Engineer: What stands out at this site is a phenylalanine on a target strand, with arginines and lysines all around it. The target is a GPP34 family phosphoprotein from Nonomuraea, and the sequence may be only one domain of it. The binder is an 84-residue miniprotein.

Target: MAHNEPMWHLPLPGEFLLLAHQESGRVRDFEQAAYGCAAAELGELALGRRLRVRVRKSKLFGFDVYRASGTIELLDTRRTGLGWADDVLGTLQSGSGLHGWLRHRRRAALALHRDALIGQGLLRHQPGRLLAGERHHPDPSARGSLIAHLRAVYDQQAPLDEHLLFLSDLVDSAGFAGELGLRLSWQQRKDRARGVGAVLDFAEDLRDTSTVLSGAIPSPRSGGGGDGGDDGGGE

Starting binder: MKRYVVKPTEDADEDLLKFLRRETGSTDGPTTEEIVDLLMKALMEKYADDEDDDDFDEEEAERYTRNQYREYVREWLEDRRRKR

Backbone model:
Amino acid sequence: MAHNEPMWHLPLPGEFLLLAHQESGRVRDFEQAAYGCAAAELGELALGRRLRVRVRKSKLFGFDVYRASGTIELLDTRRTGLGWADDVLGTLQSGSGLHGWLRHRRRAALALHRDALIGQGLLRHQPGRLLAGERHHPDPSARGSLIAHLRAVYDQQAPLDEHLLFLSDLVDSAGFAGELGLRLSWQQRKDRARGVGAVLDFAEDLRDTSTVLSGAIPSPRSGGGGDGGDDGGGE
Amino acid sequence: MKRYVVKPTEDADEDLLKFLRRETGSTDGPTTEEIVDLLMKALMEKYADDEDDDDFDEEEAERYTRNQYREYVREWLEDRRRKR
Repeated sequence: MAHNEPMWHLPLPGEFLLLAHQESGRVRDFEQAAYGCAAAELGELALGRRLRVRVRKSKLFGFDVYRASGTIELLDTRRTGLGWADDVLGTLQSGSGLHGWLRHRRRAALALHRDALIGQGLLRHQPGRLLAGERHHPDPSARGSLIAHLRAVYDQQAPLDEHLLFLSDLVDSAGFAGELGLRLSWQQRKDRARGVGAVLDFAEDLRDTSTVLSGAIPSPRSGGGGDGGDDGGGE
Repeated sequence: MKRYVVKPTEDADEDLLKFLRRETGSTDGPTTEEIVDLLMKALMEKYADDEDDDDFDEEEAERYTRNQYREYVREWLEDRRRKR
């Protein structure tokens, strides 16, 4: 019973991490996953109308061109009743720079939401050994159900809603959508833009926020060592 | 590295055709995917050393990308003529 859809309530960061963990228990790129998780935290709050990202956008002949940076604007700081979300809200100030906040939060967000998934039985921790790193194996039924739902949305057999707008943007920007069979074609991207664009003013704000939140996830790096392993300091 | 995200609008195809007709007198041109790749490459090259948002000039970026787009389309049309 508890393993059927929907058998749990996951916030956006939980859904993102469930997808980011390969069946092998590895994560392709821990920095991308960490940034994606923190971006997903802000995405959950944006879905709840607690904040938005002020974006910098230019319009060019049928295209929107966004800077993948922005500032956080608080809209409603009342308690959500969700402990991590209330903690995040308590740390934010309107005008906070998006990239700086994500860089500071990313590792705590990854650890917190990964632990939550473990507590829910949706990730299984395999401790590290002398010659092998730790792994976190996702529940294949829960992960597969989420992939199937995203696939149905991409194939226009289920509606795109605000939640799936954020999740799909995060997955696409984090670089593992192809492994999941979820890469959008250009026709699908245009069809998606029409669907989102048919919604009133409120949807454009969410679209812009989702675009810049997901766009803040960095490109993969080949030199992923310790804290000083980041590539150019332009964070 | 600064990152830019380029997304089609709901009117992407219509607006592209209007632009191509205005700039070249033809609706024959590269795909929207090719144009998006161009825009991303051009923005990354133009603003690669921009470590700070304070100096970003949206009007300059628009002029620059429009000029890059025009040049790319011209080059694309010449290439198709030679390969025909």

Where does that phenylalanine sit in the starting interface?

Analyst: It is the target's F63, and binder V6, T9, T32, I35, V36 and L39 all rest against it. Beside it, the binder's first strand pairs backbone to backbone with the target strand at G62, D64, Y66 and A68. An acidic binder loop, roughly positions 49 to 55, lies near the target's R56 and R67. Structures and outcomes alike are computed, not measured: a model scores predicted interfaces, and the changes in binding come from those scores.

Engineer: The first step pairs E to R at position 10, in the loop after strand 1, with R to E at position 66, in helix 3. Does it improve the affinity of this binder for the target?

Analyst: No, affinity is predicted to hold steady, so the template stays as it is. E10 lies against the target's R194; R10 sits only loosely near R194 and R207. Position 66 touches the target's F61 with either side chain. Arginine near arginine should repel, so the small predicted effect suggests that this edge contact carries little weight.

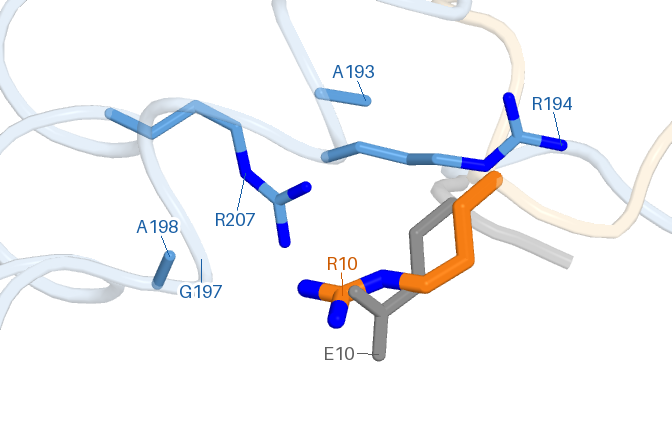
E to R at position 10, near target residues A193, R194 and R207; the old side chain is gray, the new one orange and the target's residues blue. Dashes in these pictures mark polar contacts in a single prediction; the text follows the consensus of the predictions, so the two can differ.

Engineer: Next, E to D at position 51 and F to L at position 56, both in the acidic loop. Does this variant show enhanced affinity over the template?

Analyst: No, the prediction is comparable, and the template is unchanged. E51 has no steady contact, and D51 comes only loosely near the target's R67. F56 lies against R67, while L56 sits loosely by S58 and R67. Nearby, D53 loses its salt bridge with R67, but D55 gains one with R56. One acid may be covering for another here, since several lie close to the same arginines.

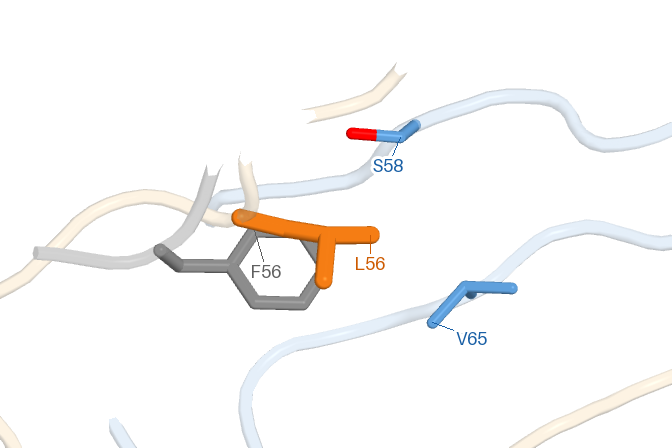
F to L at position 56, near target residues S58 and V65, with the old binder laid onto the new pose.

Engineer: How would you describe the impact of K to Y at position 2, near the start of the chain, together with R to K at position 66?

Analyst: Negligible, most likely; nothing is carried forward. K2 sits close to the target's R67, like charge facing like. Y2 removes that charge but finds only loose contact with A68 and S219. K66 gives up the touch on F61, and F19 loses F61 too, while L16 gains it. Relief from repulsion may be offset by how little the tyrosine grips.

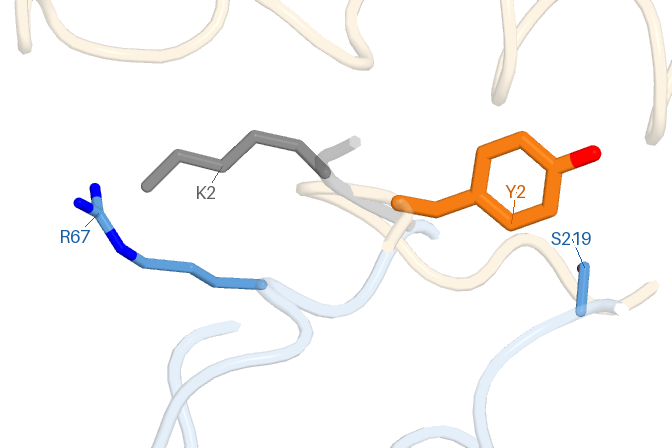
K to Y at position 2, near target residues R67 and S219.

Engineer: Then R to K at position 3, just before strand 1, and Y to F at position 64, in helix 3. Is this variant a stronger binder than the template?

Analyst: Yes, stronger by the prediction, so K3 and F64 both enter the template. The contacts don't explain it. K3 keeps the backbone pairing with the target's A68 but loses the side-chain hydrogen bond that R3 makes to the backbone of G215. Position 64 has no steady target contact before or after. The gain belongs to the pair, and neither substitution can claim it alone.

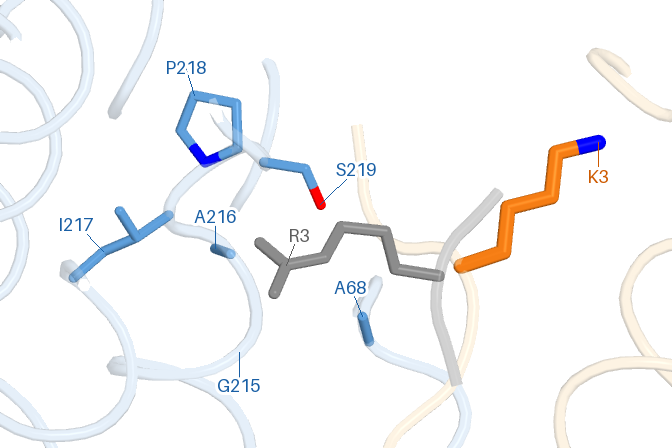
R to K at position 3, near target residues A68, G215 and I217.

Engineer: On that new template, take K to R at position 7, in strand 1, and Y to N at position 72, in helix 3. Does the pair improve affinity?

Analyst: No, affinity is predicted to drop, and the template stands. K7 forms a salt bridge with the target's D169. R7 keeps the backbone pairing with D64 and the contact with Y66 and T211, but its side chain hydrogen-bonds to S214 instead. Trading an ionic partner for a neutral one may cost something. Position 72 shows no steady contact either way, so its share is unclear.

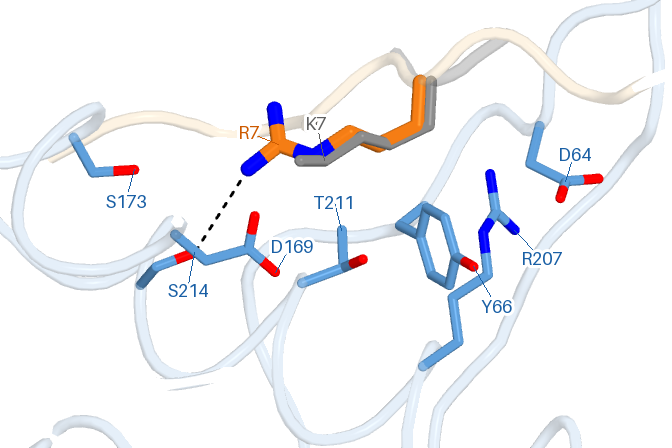
K to R at position 7, near target residues D64, D169, T211 and S214.

Engineer: Now F to W at position 56, in the acidic loop, again with Y to N at position 72. Does this variant show enhanced affinity over the template?

Analyst: No, it is predicted to be diminished, and neither substitution is kept. F56 lies against the target's R56 and R67; W56 sits only loosely by S58. The whole pose shifts, and D13 loses its contact with K190. The bulkier tryptophan may fit poorly, but N72 arrives with it and the two can't be separated.

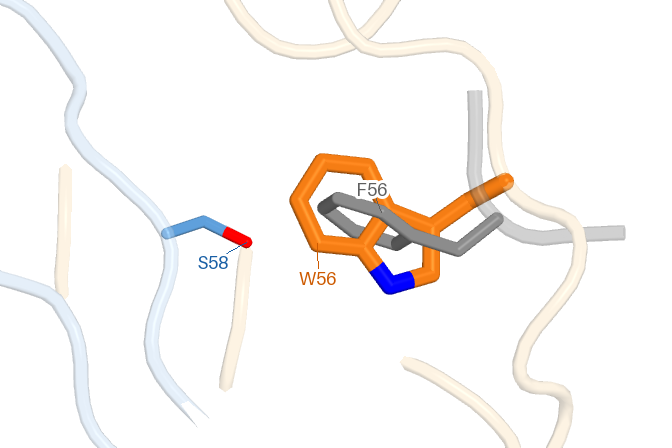
F to W at position 56, near target residue S58, with the old binder laid onto the new pose.

Engineer: How would you describe the impact of D to P at position 13, in helix 1, with Y to N at position 69, in helix 3?

Analyst: Negative, most likely, so the template keeps D13 and Y69. D13 makes a salt bridge with the target's K190, whereas P13 has no charge to offer and sits loosely near F61 and F63. Y69 rests on F61, and N69 loses that contact. The pose shifts as well, and F19 comes away from F61. The lost charge pair is a plausible reason, though the lost aromatic contact could matter as much.

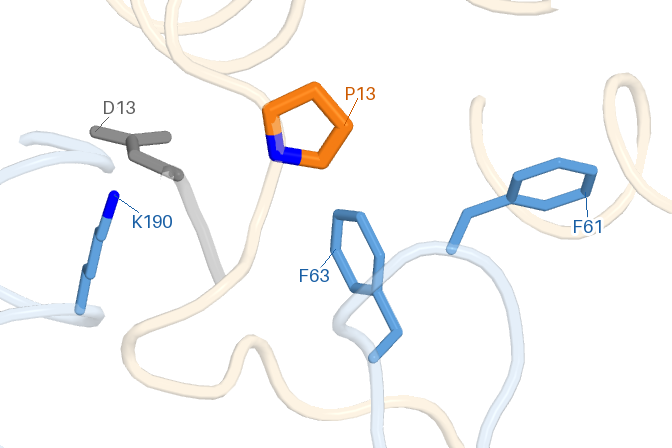
D to P at position 13, near target residues F61, F63 and K190.

Engineer: Back in the acidic loop, D to E at position 50 and D to E at position 53. Is this variant a stronger binder than the template?

Analyst: No, the prediction makes it equivalent, and the aspartates stay. D50 is only loosely near the target's R67, and E50 has no steady contact. D53 bridges both R56 and R67 and hydrogen-bonds to S69. E53 keeps the salt bridge with R67 and the backbone hydrogen bond to R56, but loses the rest. Keeping the negative charge probably matters more here than the length of the side chain.

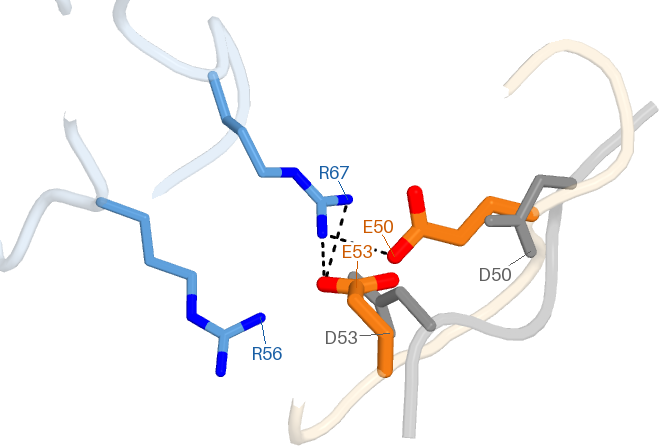
D to E at positions 50 and 53, near target residues R56 and R67, with the old binder laid onto the new pose.

Engineer: Does Y to D at position 4, in strand 1, with V to M at position 36, in helix 2, improve affinity?

Analyst: No, affinity is predicted to fall sharply, and the template is untouched. Y4 lies against the target's R67, and V36 against F63 and W186. For the variant, the model gives no placement that can be trusted, so there are no new contacts to read. Aspartate for tyrosine is the harsher change in polarity, but the pair is never split, so the blame stays open.

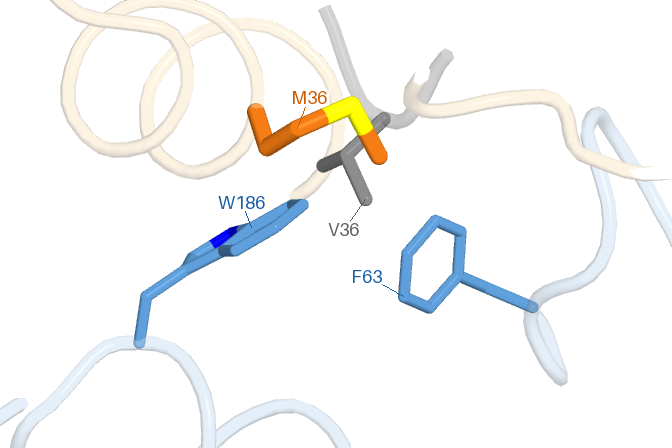
V to M at position 36, near target residues F63 and W186.

Engineer: K to R at position 7 returns, now with D to N at position 53, in the acidic loop. Does this variant show enhanced affinity over the template?

Analyst: No, predicted affinity is diminished, and K7 and D53 remain. R7 again swaps the salt bridge with the target's D169 for a hydrogen bond to S214. N53 is neutral, so the salt bridges with R56 and R67 vanish. The pose shifts too: E10 and E14 gain salt bridges with R194 and K190, while F19 lets go of F61. Lost charge pairing may explain the drop, but not which position drives it.

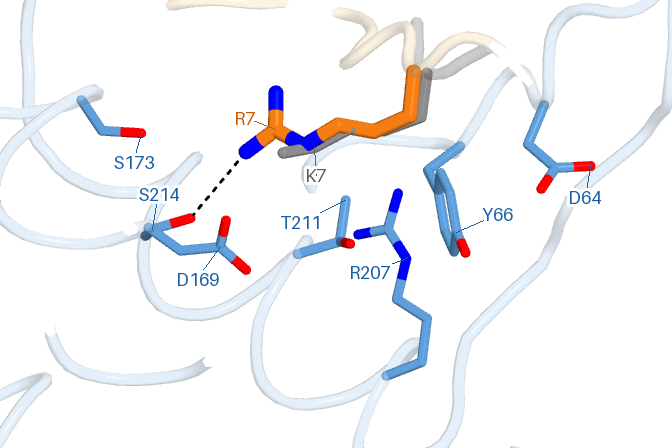
K to R at position 7, near target residues D64, D169, R207 and S214.

Engineer: How would you describe the impact of F to I at position 19, in helix 1, with D to S at position 50?

Analyst: Negligible, most likely, so nothing changes in the template. I19 still rests on the target's F61, as F19 does. S50 loses a loose approach to R67, while D54 gains a salt bridge with R56. Isoleucine stays nonpolar, which probably suffices against a phenylalanine.

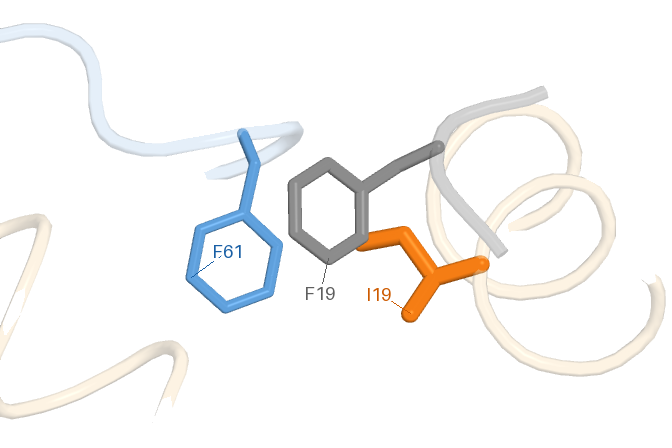
F to I at position 19, near target residue F61.

Engineer: Then D to E at position 15, in helix 1, and E to D at position 58, at the start of helix 3. Is this variant a stronger binder than the template?

Analyst: No, it is predicted to be weaker, and D15 and E58 stay. Both substitutions keep their charge, and the direct contacts hardly change: E15 still meets the target's F61 and G62, and position 58 still hydrogen-bonds to S58. The losses are elsewhere, with T32 leaving F63 and E33 leaving W186. The altered side-chain lengths may disturb the fit, but the contacts don't settle it.

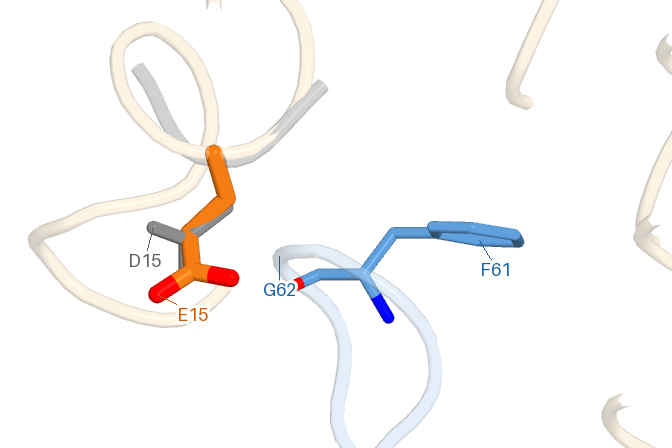
D to E at position 15, near target residues F61 and G62.

Engineer: V to L at position 6, in strand 1, comes with A to D at position 61, in helix 3. Does the pair improve affinity?

Analyst: Yes, affinity is predicted to improve by a large margin, so L6 and D61 join K3 and F64 in the template. V6 touches the target's F63 and V65; L6 touches only V65. D61 has no steady contact. The pose shifts: K2 gains a side-chain hydrogen bond to the backbone of I217, Y4 reaches V65 and P8 reaches R189, while T32 and V36 leave F63. The larger nonpolar leucine may favor this new placement, but the two substitutions are not separated.

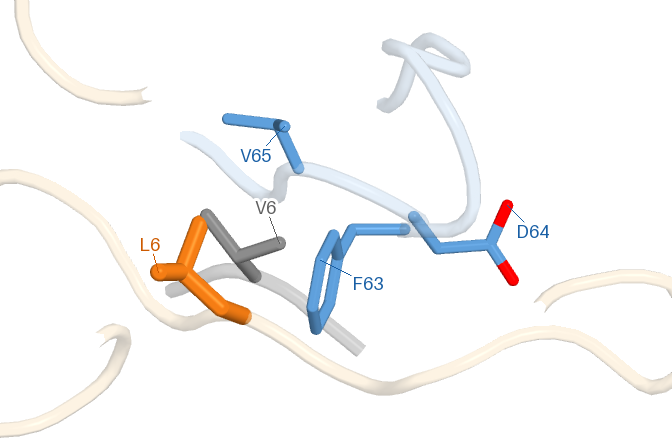
V to L at position 6, near target residues F63, D64 and V65.

Engineer: From this template, take D to A at position 52, in the acidic loop, and Y to N at position 72. Does this variant show enhanced affinity over the template?

Analyst: No, it is predicted to be greatly diminished, and the template stands. In the new pose D52 forms a salt bridge with the target's R67, and Y72 lies against F63, W186 and R189. A52 and N72 have no steady contact, and the pose shifts again. Losing a charge and an aromatic ring together fits the size of the drop, but not how it divides.

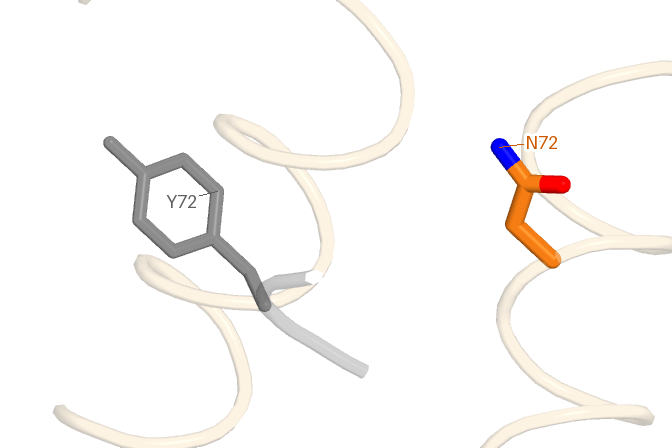
Y to N at position 72, with the old binder laid onto the new pose; no target residue is close enough to be drawn.

Engineer: How would you describe the impact of K to I at position 2 with K to L at position 7?

Analyst: Negligible, most likely, so both lysines stay. K2 hydrogen-bonds to the target's S173 and to the backbone of I217; I2 gives that up and lies against R67. L7 loses the salt bridge with D169 but keeps the backbone pairing with D64 and the contact with Y66 and T211. K3 also picks up a hydrogen bond to the backbone of G215. New nonpolar contact may be paying for the lost polar ones.

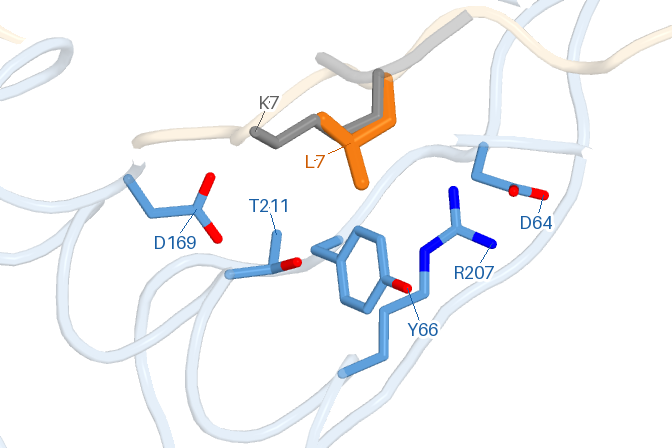
K to L at position 7, near target residues D64, Y66, D169 and T211.

Engineer: And L to D at position 43, in helix 2, with E to F at position 71, in helix 3. Is this variant a stronger binder than the template?

Analyst: No, equivalent by the prediction, and neither is carried forward. L43 touches the target's L60 and V65, and D43 keeps only L60. E71 has no steady contact, while F71 lies against R189. The added aromatic contact may balance the loss at V65.

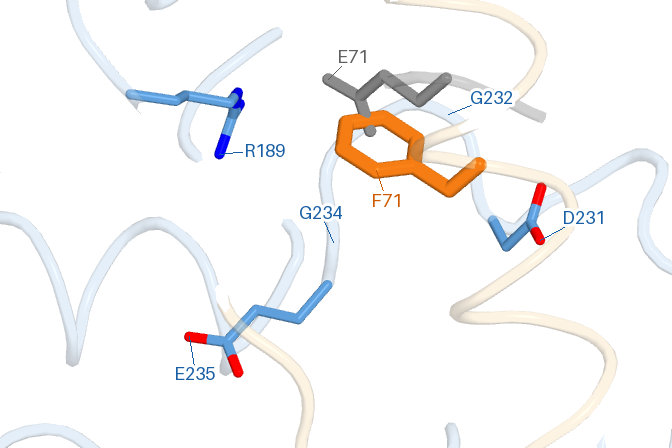
E to F at position 71, near target residues R189, D231 and E235.

Engineer: Which design stands at the end, then?

Analyst: The template with K3, F64, L6 and D61, predicted to bind far better than the starting binder. Whether it really binds is unknown.

Final binder: MKKYVLKPTEDADEDLLKFLRRETGSTDGPTTEEIVDLLMKALMEKYADDEDDDDFDEEEDERFTRNQYREYVREWLEDRRRKR

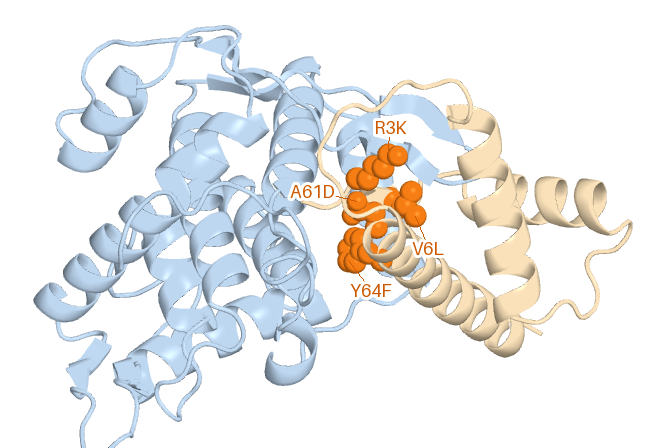
The whole final complex, with the target pale blue, the binder pale orange and the side chains that differ from the start as orange spheres.

Engineer: What does this target want from a binder?

Analyst: The predictions favor a strand at positions 3 to 9 that pairs with the target's strand from G62 to A68. Within it, they favor lysine at 3 and leucine at 6, though each gain came with a partner substitution. At position 7, lysine or leucine looks acceptable; arginine appears only in weaker pairs. Tyrosine at 4 is best left alone, since its one replacement belongs to a pair that fares very badly.

The loop at 50 to 55 should stay acidic to face R56 and R67. Aspartate or glutamate serves at 53, and single positions such as 50 can give way, but the pairs that neutralize 52 or 53 are both weaker. In helix 1, D13 suits K190, and a nonpolar residue at 19 suits F61.

In helix 3, keep Y72, which meets F63, W186 and R189 in the final pose. Asparagine there appears in three pairs, all predicted weaker, though never alone. Positions 2, 10 and 66 look forgiving. What to avoid, then, is removing acids that face the arginines, or aromatic rings that face F61, F63 and W186, without something to replace them.